# A nanobody against an acyl carrier protein

The target was an acyl carrier protein from Verrucomicrobiota: MNDKLLVIVNQVRANKALPLLPALESTDRLREDLGFESLDLAELTVRIEEEFGVDVFADGLVNTVGEIHDRLTGSRKG

The starting nanobody was: QVQLQESGGGLVQPGGSLRLSCAASGLTAKYYVIGWFRQAPGKEREFVAMILNRIGFTDYADSVKGRFTISRDNGKNTVYLQMDSLKPEDTAVYYCAAYEWVGGRWIFPNDDDSWGQGTQVTVSS

Modelled complex:
Amino acid sequence: MNDKLLVIVNQVRANKALPLLPALESTDRLREDLGFESLDLAELTVRIEEEFGVDVFADGLVNTVGEIHDRLTGSRKG
Amino acid sequence: QVQLQESGGGLVQPGGSLRLSCAASGLTAKYYVIGWFRQAPGKEREFVAMILNRIGFTDYADSVKGRFTISRDNGKNTVYLQMDSLKPEDTAVYYCAAYEWVGGRWIFPNDDDSWGQGTQVTVSS
Repeated sequence: MNDKLLVIVNQVRANKALPLLPALESTDRLREDLGFESLDLAELTVRIEEEFGVDVFADGLVNTVGEIHDRLTGSRKG
Repeated sequence: QVQLQESGGGLVQPGGSLRLSCAASGLTAKYYVIGWFRQAPGKEREFVAMILNRIGFTDYADSVKGRFTISRDNGKNTVYLQMDSLKPEDTAVYYCAAYEWVGGRWIFPNDDDSWGQGTQVTVSS
């Protein structure tokens, strides 16, 4: 099973020499659970933009995997 | 070579405001980060805030969140740090630095070539 977001998260974790994750949960917090600091979040944002063409921080802070998924699905109605 | 010039420091009273500027040149990567760091006497340099070009990513140290705002000038290589509600604990030399995204990694200095000379901020009654 291929989850593109899981691949990206594991790329960022590998750059920090952290163990790869087998799966993501929507409640996983980017900092506290995935271990990301400011440059890691910047890397995450760049890799997501390269893969999906989406700036997931354009509308404010993102703290969890579920919030990333919400931004990627584009379900935003004014 | 990347060049960085900080300005805008000064002496202010607690509760006051300052705006720092970081003028950058020589950045060639598609993605780069400009960050603000600070160093008080006898302490390690610590992260304050950062902004990524091209995308809306910013981040802040917990100690300044809600009081400091990082921004950049459209079409220019100048990054600003608006510092409001200043406290004596914010007294430090403030530096900006750049990190370029190259080959799947941030390239950042292990020496002083990418640091600016710094600008002093003093918050004192």

The site was a mostly helical surface running from target S38 to E50, flanked by N15, R31 and a loop bearing D55 and F57. The binder's CDR2 lay against both helix and loop, while CDR3 covered L39, E43, V46 and R47. Numbering is sequential along each chain, without an antibody scheme.

All structures and effects here were model predictions, and none was tested experimentally. Each mutant was compared with the parent sequence, meaning the best design at that point.

## Around target V46 and R47

Let's talk about L to Y at position 52. It was predicted to hurt binding. This CDR2 leucine rested on target V46, and tyrosine reached T45 as well. But binder Y31 lost its hydrogen bond to target E49, and M50 and I55 each lost a contact, suggesting that the ring disturbed its neighbors.

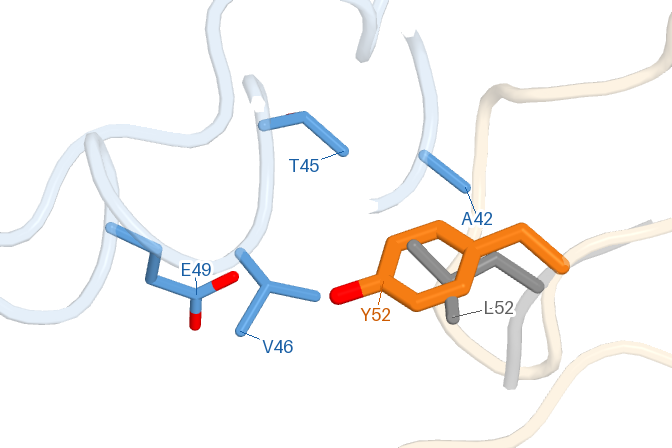
L to Y at position 52 near target A42, T45, V46 and E49, with the old side chain gray, the new one orange and target residues blue. Only one of the repeated predictions is pictured each time, with dashes for its possible hydrogen bonds; the text goes by what most predictions agree on, which may be fewer bonds.

The short version for Y to Q at position 31 together with G to E at position 56: likely worse binding. In CDR1, glutamine kept tyrosine's contact with target V46 and hydrogen bond to E49. In CDR2, glutamate lost glycine's backbone hydrogen bond to target D55. Repulsion between the two acids was plausible, but neither substitution was tried alone.

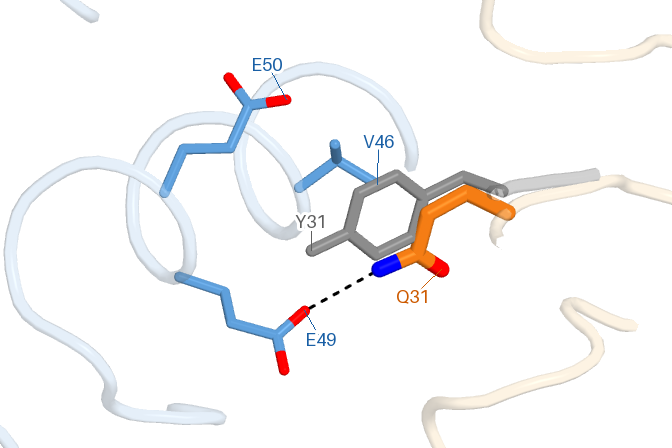
Y to Q at position 31, with target V46, E49 and E50.

Consider G to F at position 104, which left predicted binding about the same. This CDR3 residue kept its backbone hydrogen bonds to target N15 and R47, and the ring settled against R47. Neither that nor new CDR1 contacts with target E50 brought a clear gain.

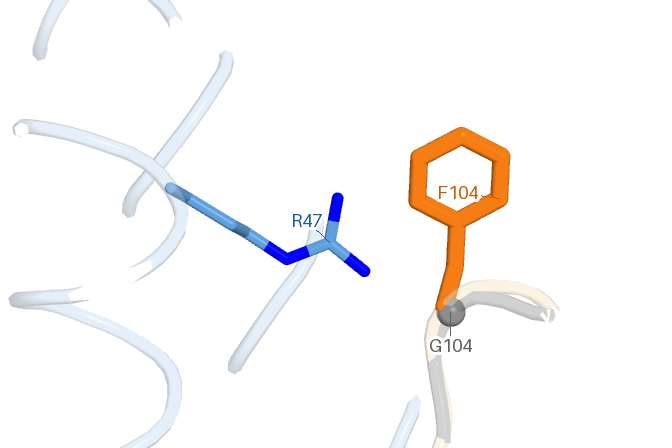
G to F at position 104, with target R47.

Next came L to F at position 52, a predicted step back from the parent sequence. Phenylalanine touched target A42 as well as V46, but the backbone hydrogen bonds from binder G56 to target D55 and from G104 to target N15 disappeared. Both aromatics tried here seemed too bulky to leave the surrounding contacts intact.

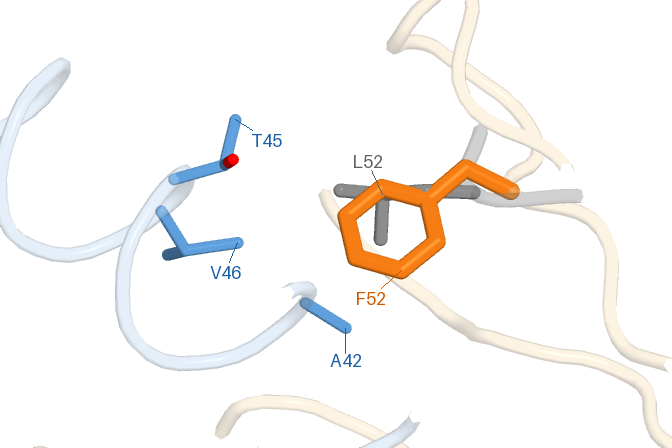
L to F at position 52, with target A42, T45 and V46.

## Along the helix from S38 to E49

Let's turn to M to L at position 50. It made no real difference to predicted binding. Methionine in CDR2 touched target S38 and L39, whereas the shorter leucine reached only S38. That L39 contact appeared dispensable.

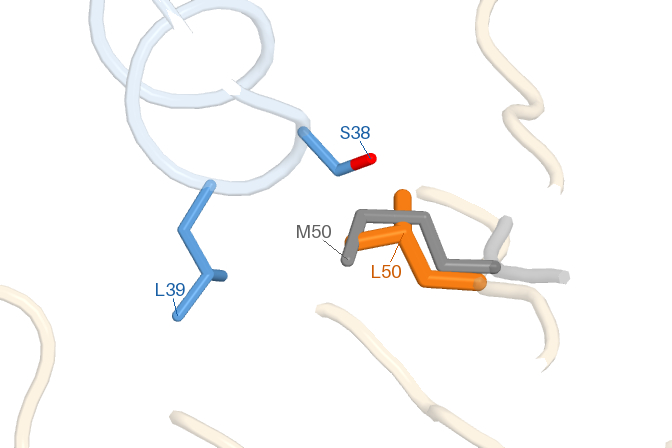
M to L at position 50, with target S38 and L39.

The short version for I to V at position 55: likely better binding. Valine kept isoleucine's contacts with target T45 and D55 and added E49. Binder Y31 also gained target E50 and L52 gained A42, while framework F47 left S38, so CDR2 may have settled differently. This mutant became the parent sequence.

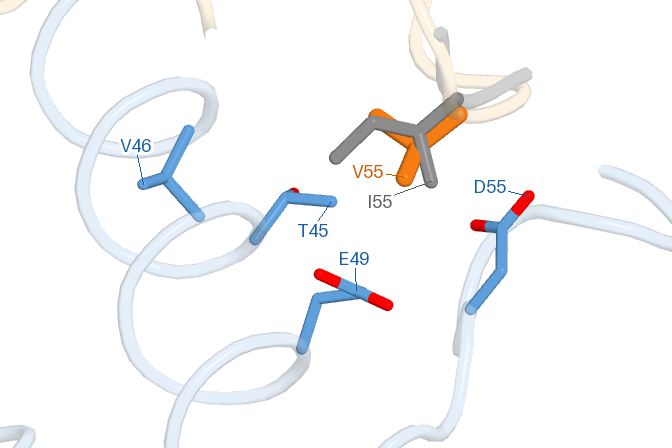
I to V at position 55, with target T45, V46, E49 and D55.

## CDR3 beside N15, L39 and R47

Consider R to I at position 105, which left modelled binding essentially alone. Arginine only grazed target N15, and isoleucine made no lasting contact, so the charge seemed to contribute little.

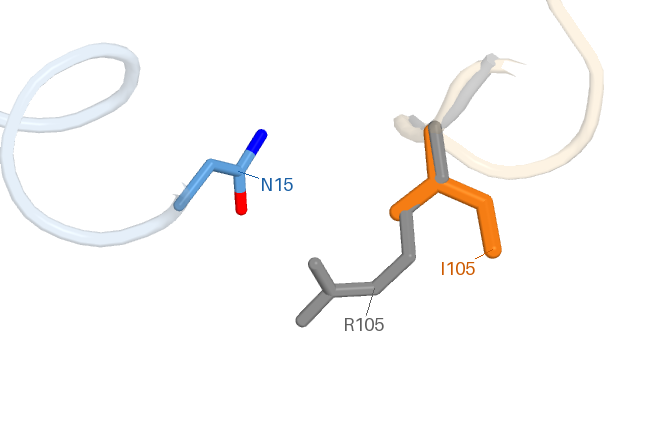
R to I at position 105, with target N15.

With Y to W at position 99, the prediction was level with the parent sequence. Both rings lay against target L39, and the larger one found no additional partner.

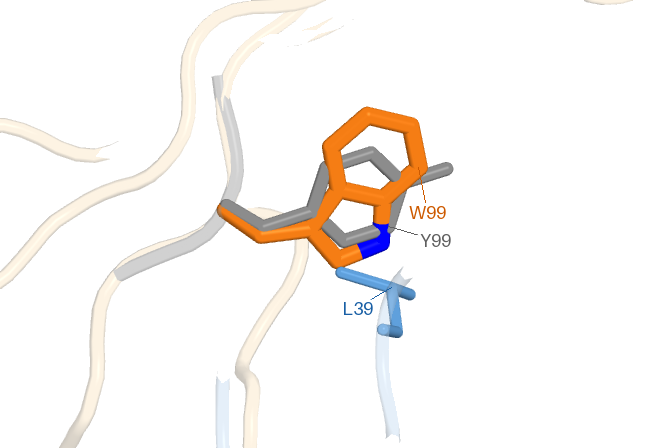
Y to W at position 99, with target L39.

Let's talk about G to A at position 104. It hardly changed predicted binding. The backbone kept its hydrogen bond to target N15 and lost the one to R47, apparently at little cost.

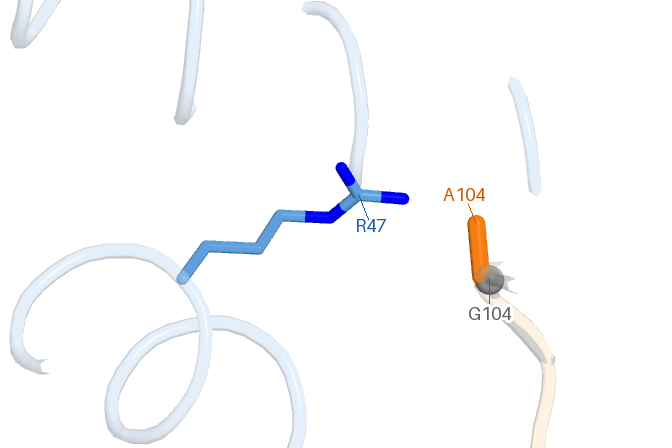
G to A at position 104, with target R47.

The short version for G to Q at position 104: likely no change. Glutamine kept both backbone bonds and added a side-chain hydrogen bond to target R47. Exposed polar groups can bond just as well to water, which may explain why the extra bond brought no benefit.

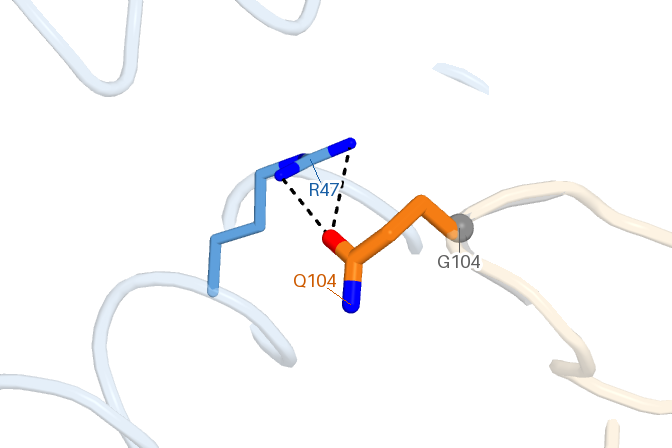
G to Q at position 104, with target R47.

## The target loop around D55 and F57

Consider G to S at position 56 with V to I at position 102, which together improved predicted binding. Serine kept the backbone hydrogen bond to target D55 and added another through its hydroxyl, a good partner for a carboxylate. Position 102 in CDR3 had no stable contact either way. Serine was the likelier cause, though it was never isolated, and both substitutions entered the parent sequence.

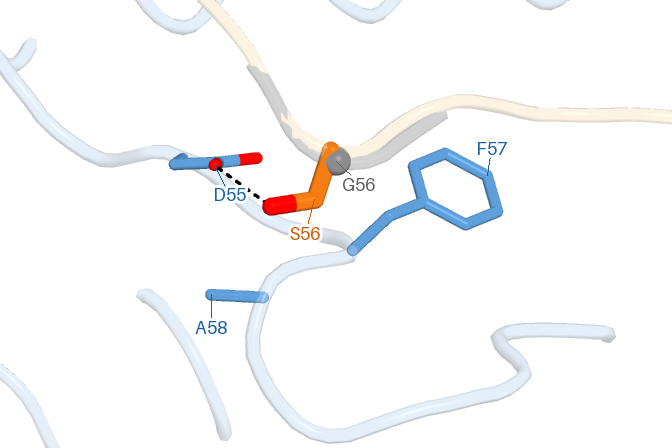
G to S at position 56, with target D55, F57 and A58.

Then came F to V at position 57, a large predicted drop from the parent sequence. The binder's ring had spanned target L41, A42, T45 and F57, while valine reached only the last two. Binder M50 also lost target L39, and L52 lost T45. Valine was probably too small to cover this largely hydrophobic patch.

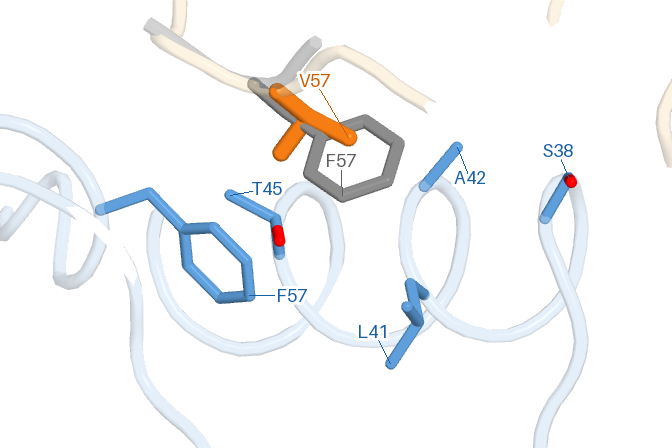
F to V at binder position 57, with target S38, L41, A42, T45 and F57.

## The margins of the interface

Let's look at P to A at position 109. It left predicted binding much as it was. Neither residue made a sustained target contact, and CDR3 seemed not to need proline's rigidity here.

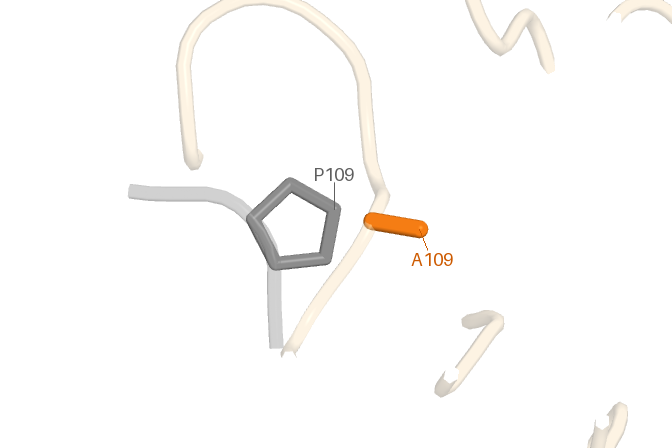
P to A at position 109, with no target residue close enough to draw.

The short version for N to S at position 53 with N to I at position 110: likely no change. These positions, in CDR2 and CDR3, had no persistent contact with the target before or after.

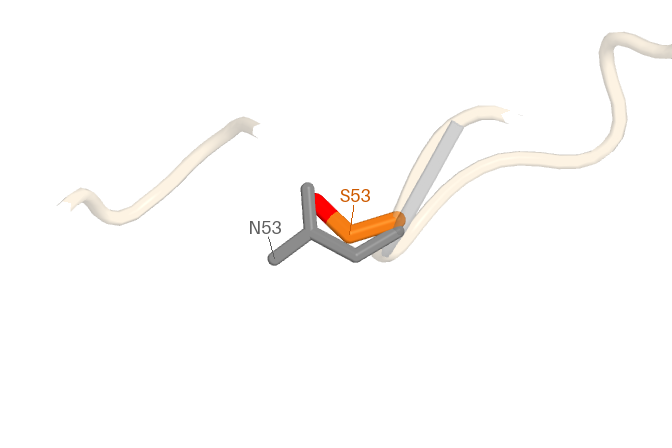
N to S at position 53, with no target residue close enough to draw.

Consider Y to V at position 99, which also left computed binding about level. Valine only brushed target L39, where tyrosine had packed against it. Binder W106 covered L39 too, perhaps explaining why size mattered so little at 99.

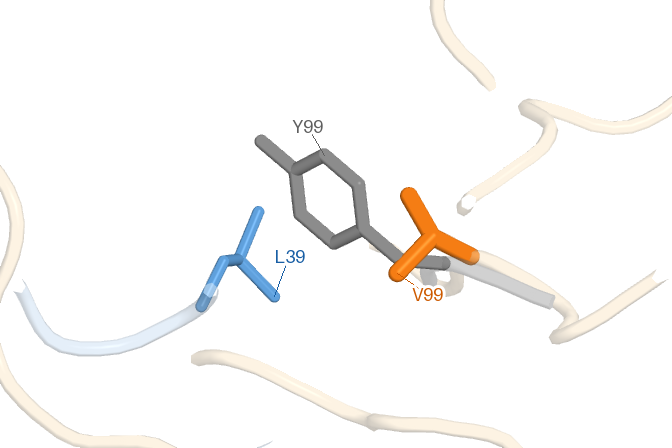
Y to V at position 99, with target L39.

## Between target T45 and D55

For V to G at position 55, the prediction roughly matched the parent sequence. Glycine gave up target T45 and E49 and scarcely reached D55, while binder V33 lost target L39 and L52 lost A42. The contacts did not explain why this cost so little.

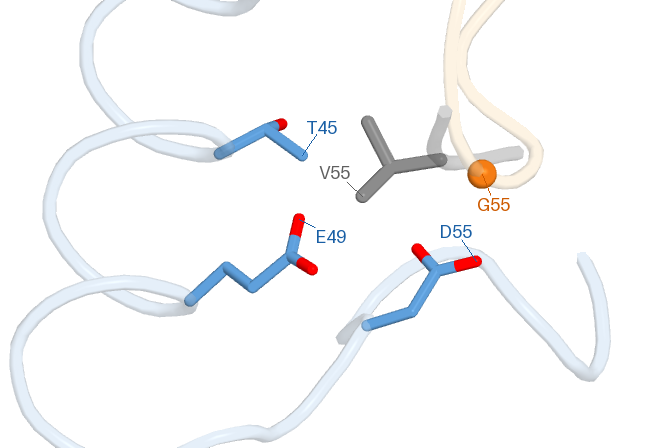
V to G at position 55, with target T45, E49 and D55.

Let's talk about V to L at position 55. It was predicted to help binding, and it was kept. Leucine retained target T45, E49 and D55 and added V46. Binder S56 gained target A58 and binder F57 gained S38 and L61, although Y31 and L52 shed some contacts. Since valine beat isoleucine and glycine matched valine, shape and the seating of CDR2 probably mattered more than size alone.

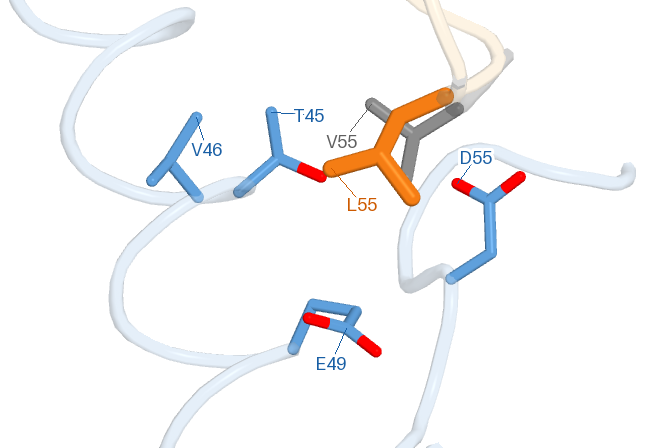
V to L at position 55, with target T45, V46, E49 and D55.

## What this target wants

The best design carried L55, S56 and I102. It was predicted to bind far better than the starting nanobody, with a confidently modelled interface.

Its sequence was: QVQLQESGGGLVQPGGSLRLSCAASGLTAKYYVIGWFRQAPGKEREFVAMILNRLSFTDYADSVKGRFTISRDNGKNTVYLQMDSLKPEDTAVYYCAAYEWIGGRWIFPNDDDSWGQGTQVTVSS

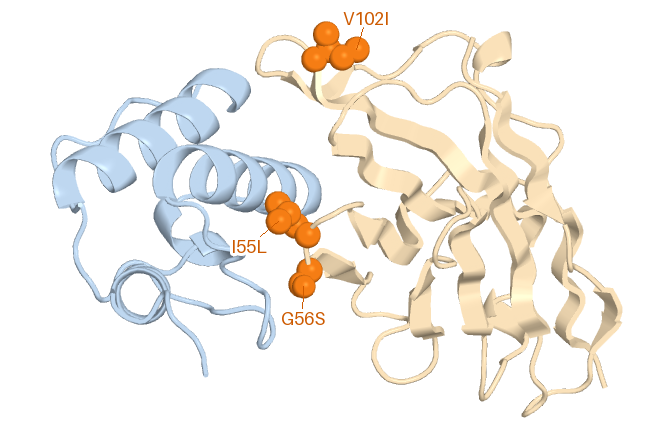
The final complex, with the target pale blue, the binder pale orange and side chains that differ from the start as orange spheres.

The predictions favored a closely fitted CDR2. That meant a large aromatic at binder position 57 over target L41, A42, F57 and L61, leucine at 55 against T45 and V46, and leucine at 52 on V46. At 56 they favored a small hydrogen-bond donor facing target D55, though serine was only tried alongside I102.

Around that core, binder Y31 bonded to target E49, and D59 formed a salt bridge with target R31. W101 and W106 covered the helix from L39 to R47. Those last three binder residues were never varied, so their importance was inferred from contacts alone.

Binder positions 50, 99, 104, 105 and 109, and the pair 53 and 110, tolerated the substitutions tried without a predicted gain. The predictions argued against shrinking binder F57, against aromatic rings at 52 and, less certainly, against an acid at 56 beside target D55.